Q: The target is a C-type lysozyme inhibitor domain-containing protein from Bdellovibrio: MKILKSIVLVALSLSAVNASAYGLECTTQSHIMDFLTLDRDGGEETITVNYLSERKERFLVIKHTHEHIVAVKGQVSESNPNKVELLLDASGNGQMALYGQTADVSCTEK

The starting antibody Fv, numbered sequentially along each chain, is: VH: QVQLVQSGAEVKKPGSSVKVSCKASGGTIRNDLIHWVRQAPGQGLEWMGIIYALPDFTYYNQRFKGRVTITADESTSTAYMELSSLRSEDTAVYYCARNTFFPTPEDSLSVWGQGTLVTVSS VL: DIVMTQTPLSLSVTPGQPASISCRSSQSLLNRRGVTRLHWYLQKPGQSPQLLIYEVSNRASGVPDRFSGSGSGTDFTLKISRVEAEDVGVYYCMQDVRFPLTFGQGTKLEIK

Computed backbone of the complex, before any changes:
């Protein structure tokens, strides 16, 4: 714990502070997907896939580690096929999967 | 090697509908984008719309919205295009073509069906 | 909609001579990844269209090196350095950067 005293004082209110906005914007080559965003607001984390048609799909994040983000529609399970995944290095580059189809992806903080 | 095989030619009366099929031979359409393109006699190519079979995504050229319906059946590896309220100007060859959701090199409508002639006459 | 304008609409070429076809788009064909999504198709008589050039300048598999593509921004060119009898057909440019996908009007190539 790098800030033990602050965590104790902020721990009572930290749950609200940890709900602050955070975001990624990610691009890949696709014939129908334009970009995706990762957003965190009000304690919920979502991935929104933006299509070239301007259609949007929202996925609820169920796993977020340093390298691996999993978001789903419907049943909360990593085995749910209705999902989007990101596997990213520290530079924001890596692999994505959408409905089990994989591609290279590049993400930046926003 | 995937090939697209379309249903046979049709002759239709004005006001009726036509449903053209497009089957992926030797493969599946599970991860494919299936496009429909038409060509009136002596005319150029006109894009009609697209389907991604998983997760059942469609987009229609607004020129055809309300008259065109594109569907897919993954279990038979077949896409369908239905055009309703047919007019004589809908006489054309209708093509299906495919690419993939995430492209590989050279993956821009690289596989085409043989075309289906639909003739609309009184 | 992105309008694709081809010139000329027809060409009559002596075998062995060069040919050049222009395509202009009404807006940029550059996608978010910096790739220009302009493609060329050849439709030979009685056949389905076939991919000739993808992403401005890349020849599709099996396409002879007498075909080349170039351009940037909104102005693109297909060149045939030496026209052969098998090159007869209608050439189309196409964009797939935005829906709806749009084709140029076509350029009919004939042999003199």
């Amino acid at each position: 714990m790098k800030i033990l005293k602050s965590i104790v004082l902020v721990a009572l209110s930290l749950s609200a502070v940890n709900a602050s906005a955070y975001g990624l914007e990610c691009t890949t080559q696709s014939h129908i997907m334009d970009f995706l965003t990762l957003d965190r607001d009000g304690g919920e984390e979502t991935i929104t896939v933006n299509y070239l048609s301007e259609r949007k799909e929202r996925f609820l994040v169920i796993k977020h580690t340093h390298e691996h983000i999993v978001a789903v529609k419907g049943q909360v399970s990593e085995s749910n096929p209705n999902k989007v995944e990101l596997l990213l290095d520290a530079s924001g580059n890596g692999q994505m999967a959408l409905y089990g189809q994989t591609a290279d992806v590049s993400c930046t903080e926003k | 090697q995937v090939q697209l095989v379309q249903s046979g030619a049709e002759v239709k009366k004005p006001g009726s509908s036509v449903k053209v099929s497009c089957k992926a031979s030797g493969g599946t359409i599970r991860n494919d984008l299936i496009h429909w393109v038409r060509q009136a006699p002596g005319q150029g190519l006109e894009w009609m719309g697209i389907i991604y079979a998983l997760p059942d995504f469609t987009y229609y050229n607004q020129r055809f919205k309300g008259r065109v319906t594109i569907t897919a059946d993954e279990s038979t590896s077949t896409a369908y295009m239905e055009l309703s309220s047919l007019r004589s100007e809908d006489t054309a060859v209708y093509y299906c073509a495919r690419n993939t959701f995430f492209p590989t090199p050279e993956d821009s409508l690289s596989v085409w069906g043989q075309g289906t002639l639909v003739t609309v006459s009184s | 909609d992105i309008v694709m304008t081809q010139t000329p609409l027809s060409l009559s070429v002596t075998p062995g001579q060069p040919a050049s076809i222009s395509c202009r788009s009404s807006q940029s064909l550059l996608n978010r990844r910096g790739v220009t999504r302009l493609h060329w198709y050849l439709q030979k008589p009685g056949q389905s269209p076939q991919l000739l050039i993808y992403e401005v300048s890349n020849r599709a598999s099996g396409v002879p090196d007498r075909f080349s593509g170039s351009g940037s921004g909104t102005d693109f060119t297909l060149k045939i350095s030496r026209v052969e009898a098998e090159d007869v057909g209608v050439y189309y440019c196409m964009q797939d950067v935005r829906f709806p996908l749009t084709f140029g009007q076509g350029t009919k190539l004939e042999i003199k």

A: All structures and binding effects here are computed predictions, not experimental measurements.

Q: What does VH F101L do in CDR-H3?

A: The phenylalanine rests against target I32, M33, Y51 and L98, while its backbone hydrogen-bonds to S30 and H31. Predicted binding is about the same with leucine, so the starting design remains the current lead. Leucine keeps the backbone bonds and trades target M33 and Y51 for Q101, suggesting that a smaller hydrophobic side chain suffices.

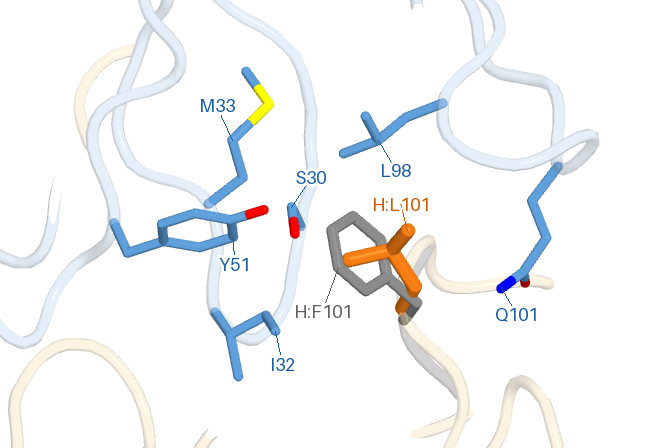
VH F101L is shown with the old side chain in gray, the new one in orange, and target S30, I32, M33, Y51, L98 and Q101 in blue. These views use one predicted model apiece and draw its polar contacts as dashes; some don't hold up in repeat predictions, and the text doesn't count them.

Q: And VL R37H, in CDR-L1?

A: The arginine hydrogen-bonds to target H31. The swap is computed to be roughly neutral and is not kept. Histidine only grazes target Q29, so the arginine's bond seems dispensable.

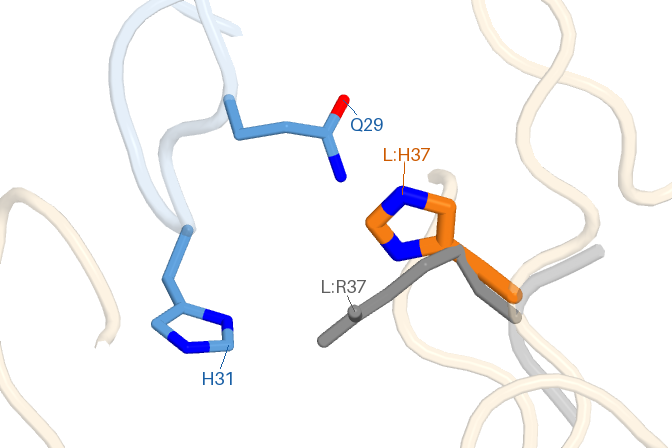
VL R37H appears beside target Q29 and H31.

Q: What about VH F102Y/VL R33L?

A: VH F102, in CDR-H3, contacts target T28, S30, M96, L98 and Q101 through A103. VL R33, in CDR-L1, lies along target T27 through Q29 and hydrogen-bonds to T27. This variant is predicted to bind worse and is dropped. Tyrosine retains only target T102 and A103, while leucine stays in place without the hydrogen bonds. Either change could be responsible.

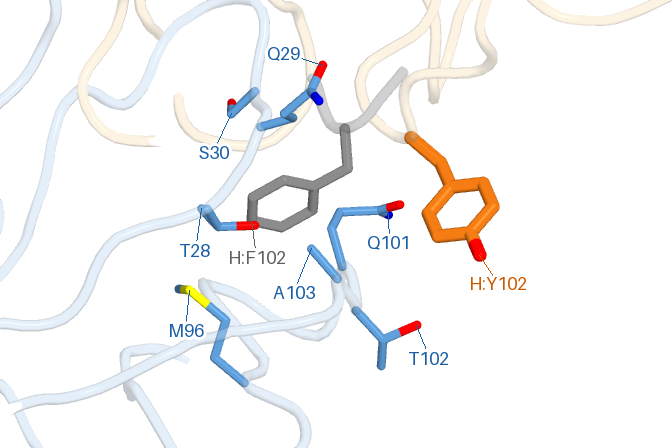
VH F102Y is drawn with target residues including T28, M96, T102 and A103.

Q: How does VH F102L/VL R33K compare?

A: It replaces the same broadly contacting ring and the same arginine bonded to target T27. The result is a predicted loss, so the current lead stands. Leucine reaches only target T102 and A103, and lysine misses the T27 bonds. Reduced packing is a plausible cause, though neither swap is isolated.

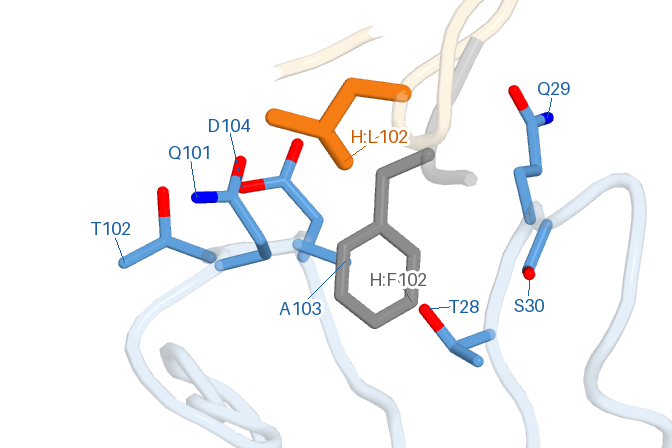
VH F102L is shown near target T28, S30, T102 and A103.

Q: What happens with VH P103A, in CDR-H3?

A: The proline sits against target Q29, S30 and H31. Alanine is predicted to boost binding, and this variant becomes the current lead. It keeps those contacts and adds a backbone-to-backbone hydrogen bond with target Q29, probably because alanine has the amide hydrogen that proline lacks. VL R32 also gains a salt bridge to target E25.

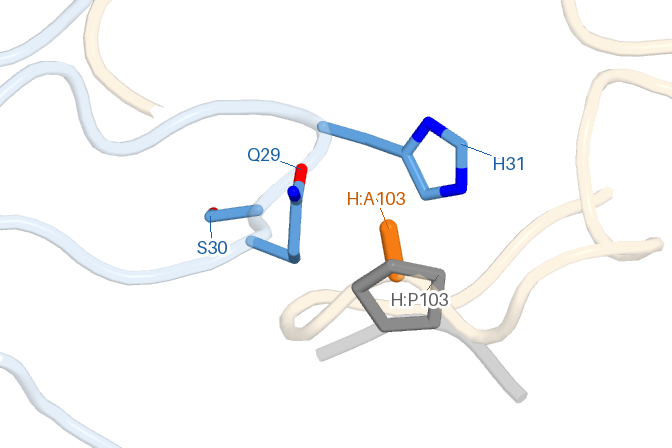
VH P103A lies alongside target Q29, S30 and H31.

Q: What comes of VH P55I/F57Y/N99S?

A: In CDR-H2, VH P55 has no consistent contact in the current lead, and VH F57 meets target I32, Y51, S53 and R55. VH N99, in CDR-H3, hydrogen-bonds to target H31. Together the swaps give a predicted gain, and all are carried forward. Isoleucine reaches target Y51, R55 and Y99, with a backbone bond to R55. Tyrosine keeps the ring contacts and hydrogen-bonds to target S53, while serine touches H31 without bonding. The fuller CDR-H2 contact may explain the gain, but no single swap can be credited.

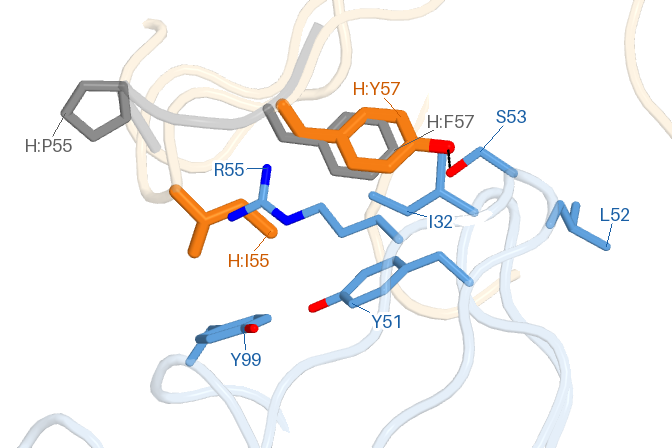
VH F57Y and VH P55I are shown with target I32, Y51, S53, R55 and Y99.

Q: And VH I50T/Y57W, both in CDR-H2?

A: VH I50 just brushes target I32, and VH Y57 makes the ring contacts and S53 bond just described. By the model, this variant is far less likely to bind, and it is discarded. Threonine makes no lasting contact, and tryptophan loses target S53 entirely. The larger ring may fit poorly, or the isoleucine may have been supporting the loop.

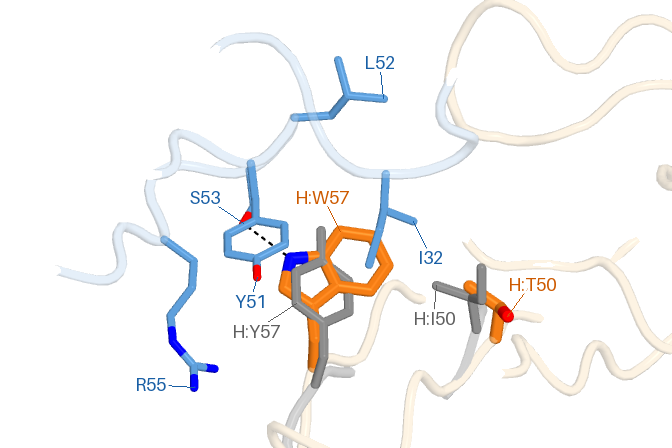
VH Y57W and VH I50T appear with target I32, Y51, S53 and R55.

Q: What does VH S108P do in CDR-H3?

A: The serine only skims target H31. Predicted binding hardly moves, so serine stays. Proline's contact with that histidine is just as marginal, which may be why.

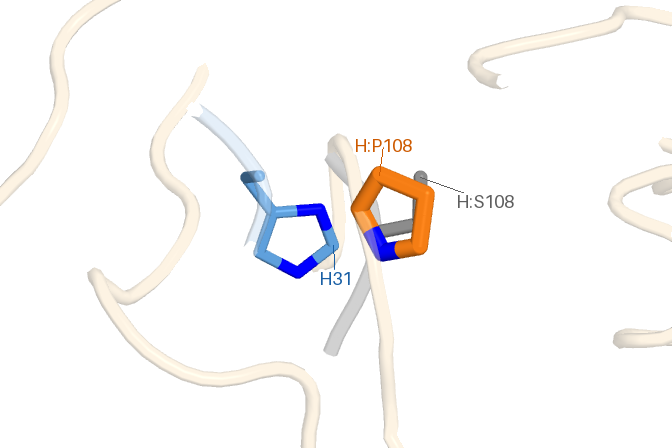
VH S108P is drawn next to target H31.

Q: How about VH T100H/VH F101L/VL R33K?

A: VH T100 grazes target H31, and VH F101 covers target I32, M33, Y51, L98 and Y99. VL R33 now hydrogen-bonds to target S106 and the T27 backbone. The combination is computed to be about neutral and is not adopted. Histidine stays peripheral, leucine holds target I32 and L98 and adds a backbone bond to Q101, and lysine preserves the S106 bond. These contacts apparently suffice.

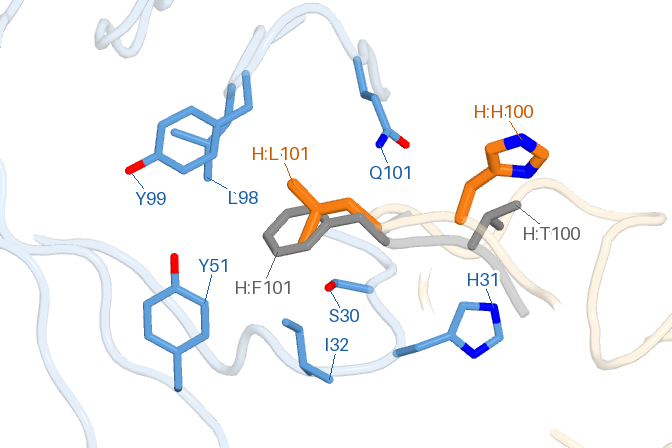
VH F101L and VH T100H are shown among target S30, H31, I32, L98 and Q101.

Q: What follows from VH I55L/VL R33L/VL F99L?

A: VH I55 contacts target Y51, R55 and Y99, and VL R33 bonds to target T27 and S106. VL F99, in CDR-L3, leans on target I32 and L52. There is a large predicted loss, leaving the current lead in place. VH L55 keeps only target Y99, VL L33 forms no hydrogen bonds, and VL L99 shifts to target L52 and S53. The cost may be spread across these sites.

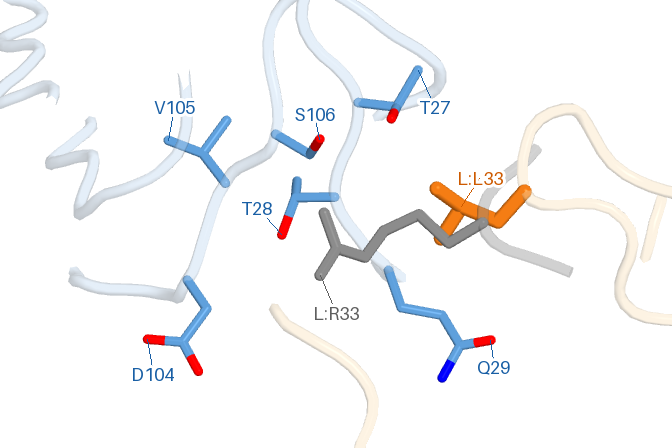
VL R33L is drawn with target T27 through Q29 and D104 through S106.

Q: And VH S108G/VL L101F?

A: VH S108 is barely within reach of target H31, and VL L101, in CDR-L3, has no stable target contact. The pair is computed to be favorable and joins the current lead. Glycine's backbone hydrogen-bonds to target H31, VH D107 gains a bond there too, and phenylalanine reaches target L52. Glycine's flexibility may let the loop settle while the ring fills space, but their contributions cannot be separated.

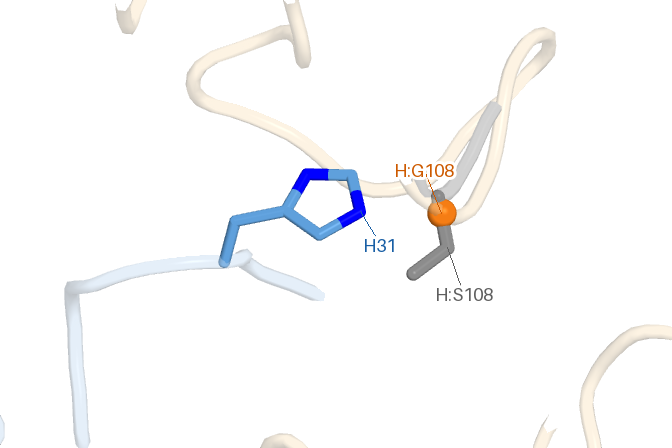
VH S108G appears beside target H31.

Q: What about VH I50A/VH F102Y/VL R33N?

A: VH I50 brushes target I32, VH F102 contacts target T28, M96 and Q101 through A103, and VL R33 bonds to target T27 and S106. The variant is predicted to bind far worse and is set aside. Alanine has no consistent contact. Tyrosine bonds to the target Q101 backbone but loses M96, and asparagine bonds to T27 but loses S106. A hydroxyl may suit the patch around target M96 poorly, though the other swaps could matter as much.

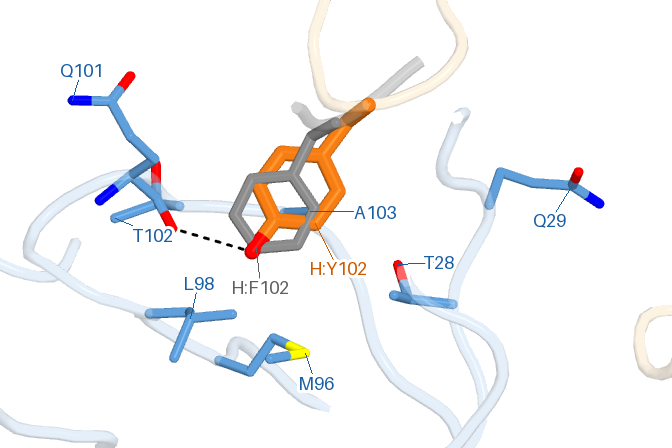
VH F102Y is shown with target T28, M96 and Q101 through A103.

Q: What does VL V97Q do in CDR-L3?

A: Valine makes only glancing contact with target L52. Glutamine is predicted to diminish binding, so valine stays. The new contact is equally faint, and although VL R33 loses its bond to target S106, the contacts offer no clear explanation.

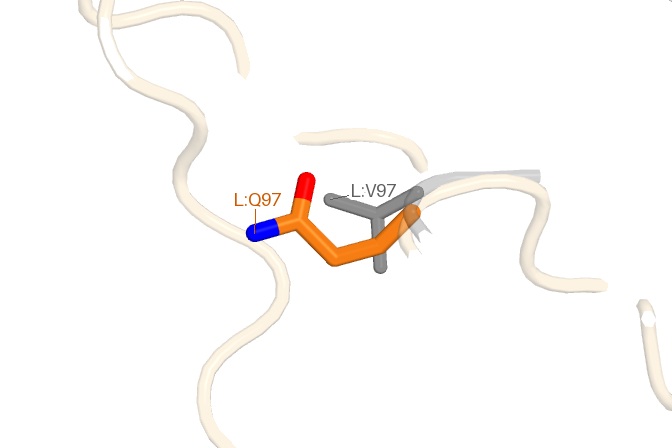
VL V97Q is shown with no target residue close enough to draw.

Q: And VH F101H?

A: The phenylalanine lies against target I32, M33, Y51 and L98. Histidine is computed to be strongly unfavorable and is not kept. It retains the backbone bonds and adds a bond to target S30, but loses M33 and Y51. Leucine gives up those same contacts without a predicted penalty, so the likelier problem is a polar ring in a hydrophobic patch. VH N31 also loses its bonds to target Y99 and Q101.

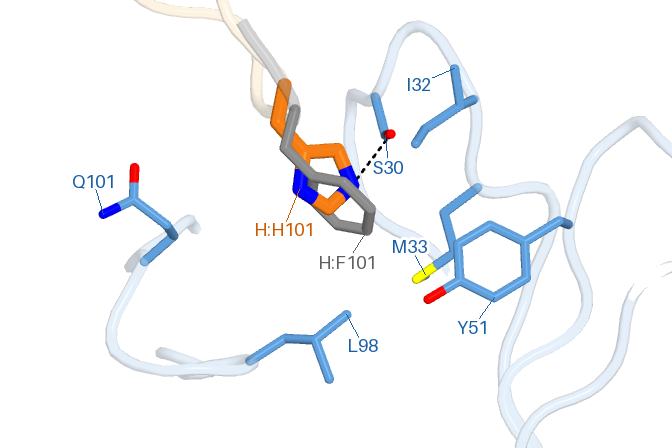
VH F101H sits among target S30, I32, M33, Y51 and L98.

Q: How does VH S99N/T100N/F101L fare?

A: VH S99 touches target H31, the VH T100 backbone bonds to it, and VH F101 occupies the hydrophobic patch. By the model, the variant is about as likely to bind as the current lead, which stays. The asparagines preserve those H31 contacts, and leucine again holds target I32 and L98, consistent with hydrophobicity mattering more than aromaticity there.

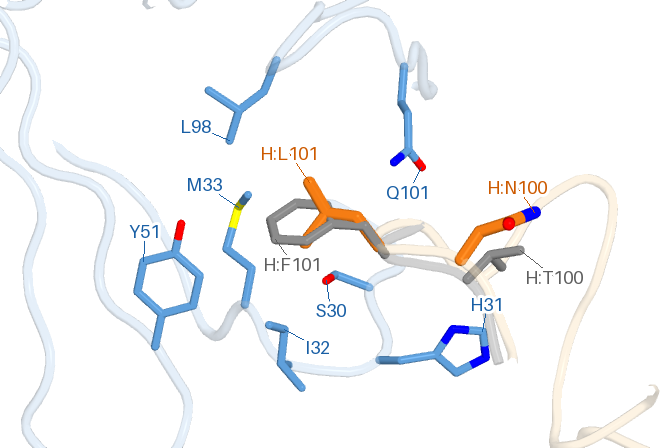
VH F101L and VH T100N appear with target S30, H31, I32 and L98.

Q: What happens with VH L54F/VL V97M/VL F99R?

A: VH L54, in CDR-H2, rests on target Y99. VL V97 grazes target L52, and VL F99 contacts target L52 and S53. The predicted loss is large, and the swaps are dropped. The model cannot place this variant reliably on the target, so there are no new contacts to explain the result.

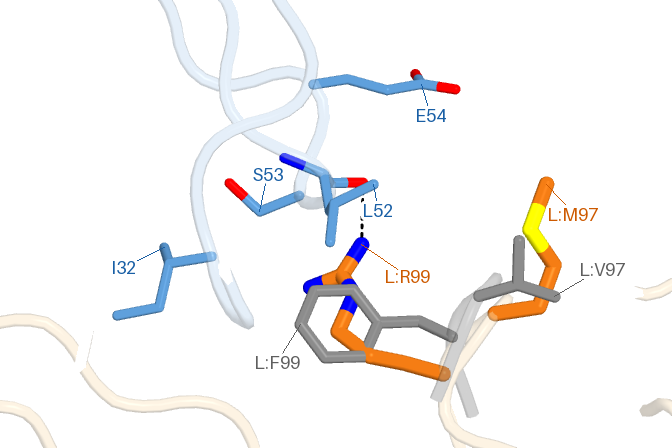
VL F99R and VL V97M are drawn with target I32, L52, S53 and E54.

Q: And VH S99N/VH A103P/VL R33L?

A: VH S99 touches target H31, VH A103 bonds to the target Q29 backbone, and VL R33 bonds to target T27 and S106. This variant is predicted to bind worse, so the current lead holds. Asparagine regains a bond to target H31, but proline forfeits the Q29 bond and leucine loses the arginine's. Those missing bonds probably contribute, in line with the earlier predicted gain from VH P103A alone.

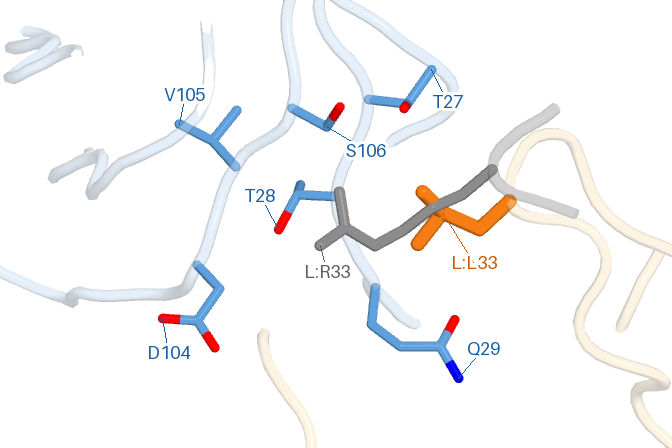
VL R33L is shown near target T27, T28, Q29 and S106.

Q: Which design is best overall?

A: It carries VH P55I/F57Y/N99S/P103A/S108G and VL L101F, and is predicted to bind far better than the start, with a confidently modelled interface: VH: QVQLVQSGAEVKKPGSSVKVSCKASGGTIRNDLIHWVRQAPGQGLEWMGIIYALIDYTYYNQRFKGRVTITADESTSTAYMELSSLRSEDTAVYYCARSTFFATPEDGLSVWGQGTLVTVSS VL: DIVMTQTPLSLSVTPGQPASISCRSSQSLLNRRGVTRLHWYLQKPGQSPQLLIYEVSNRASGVPDRFSGSGSGTDFTLKISRVEAEDVGVYYCMQDVRFPFTFGQGTKLEIK

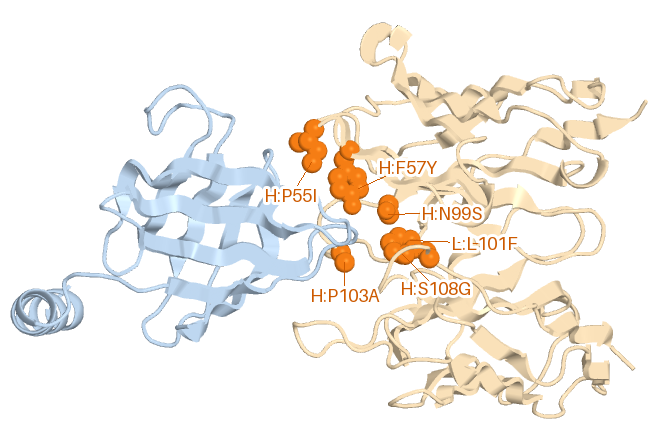
The whole final complex shows the target in pale blue, the binder in pale orange, and side chains that differ from the start as orange spheres.

Q: What does this target want from a binder?

A: The predictions favor a CDR-H3 whose backbone hydrogen-bonds to the target loop from Q29 to H31. Alanine over proline at VH 103 is the one gain traced to a single swap, while glycine at VH 108 is favored together with phenylalanine at VL 101, against target L52. VH 101 calls for a hydrophobic side chain, phenylalanine or leucine, against target I32 and L98. Around target Y51 through R55, the predictions favor VH I55 and VH Y57, introduced alongside VH S99.

They also favor keeping VH F102 against target M96 and Q101 through A103, and a long, positively charged hydrogen-bond donor at VL 33 near target T27 and S106, although that evidence comes from combined swaps.

The clearest things to avoid are histidine at VH 101 and glutamine at VL 97. Shrinking VH I50, placing tryptophan at VH 57 or replacing VL F99 also merits caution, since each appears only in combinations with large predicted losses.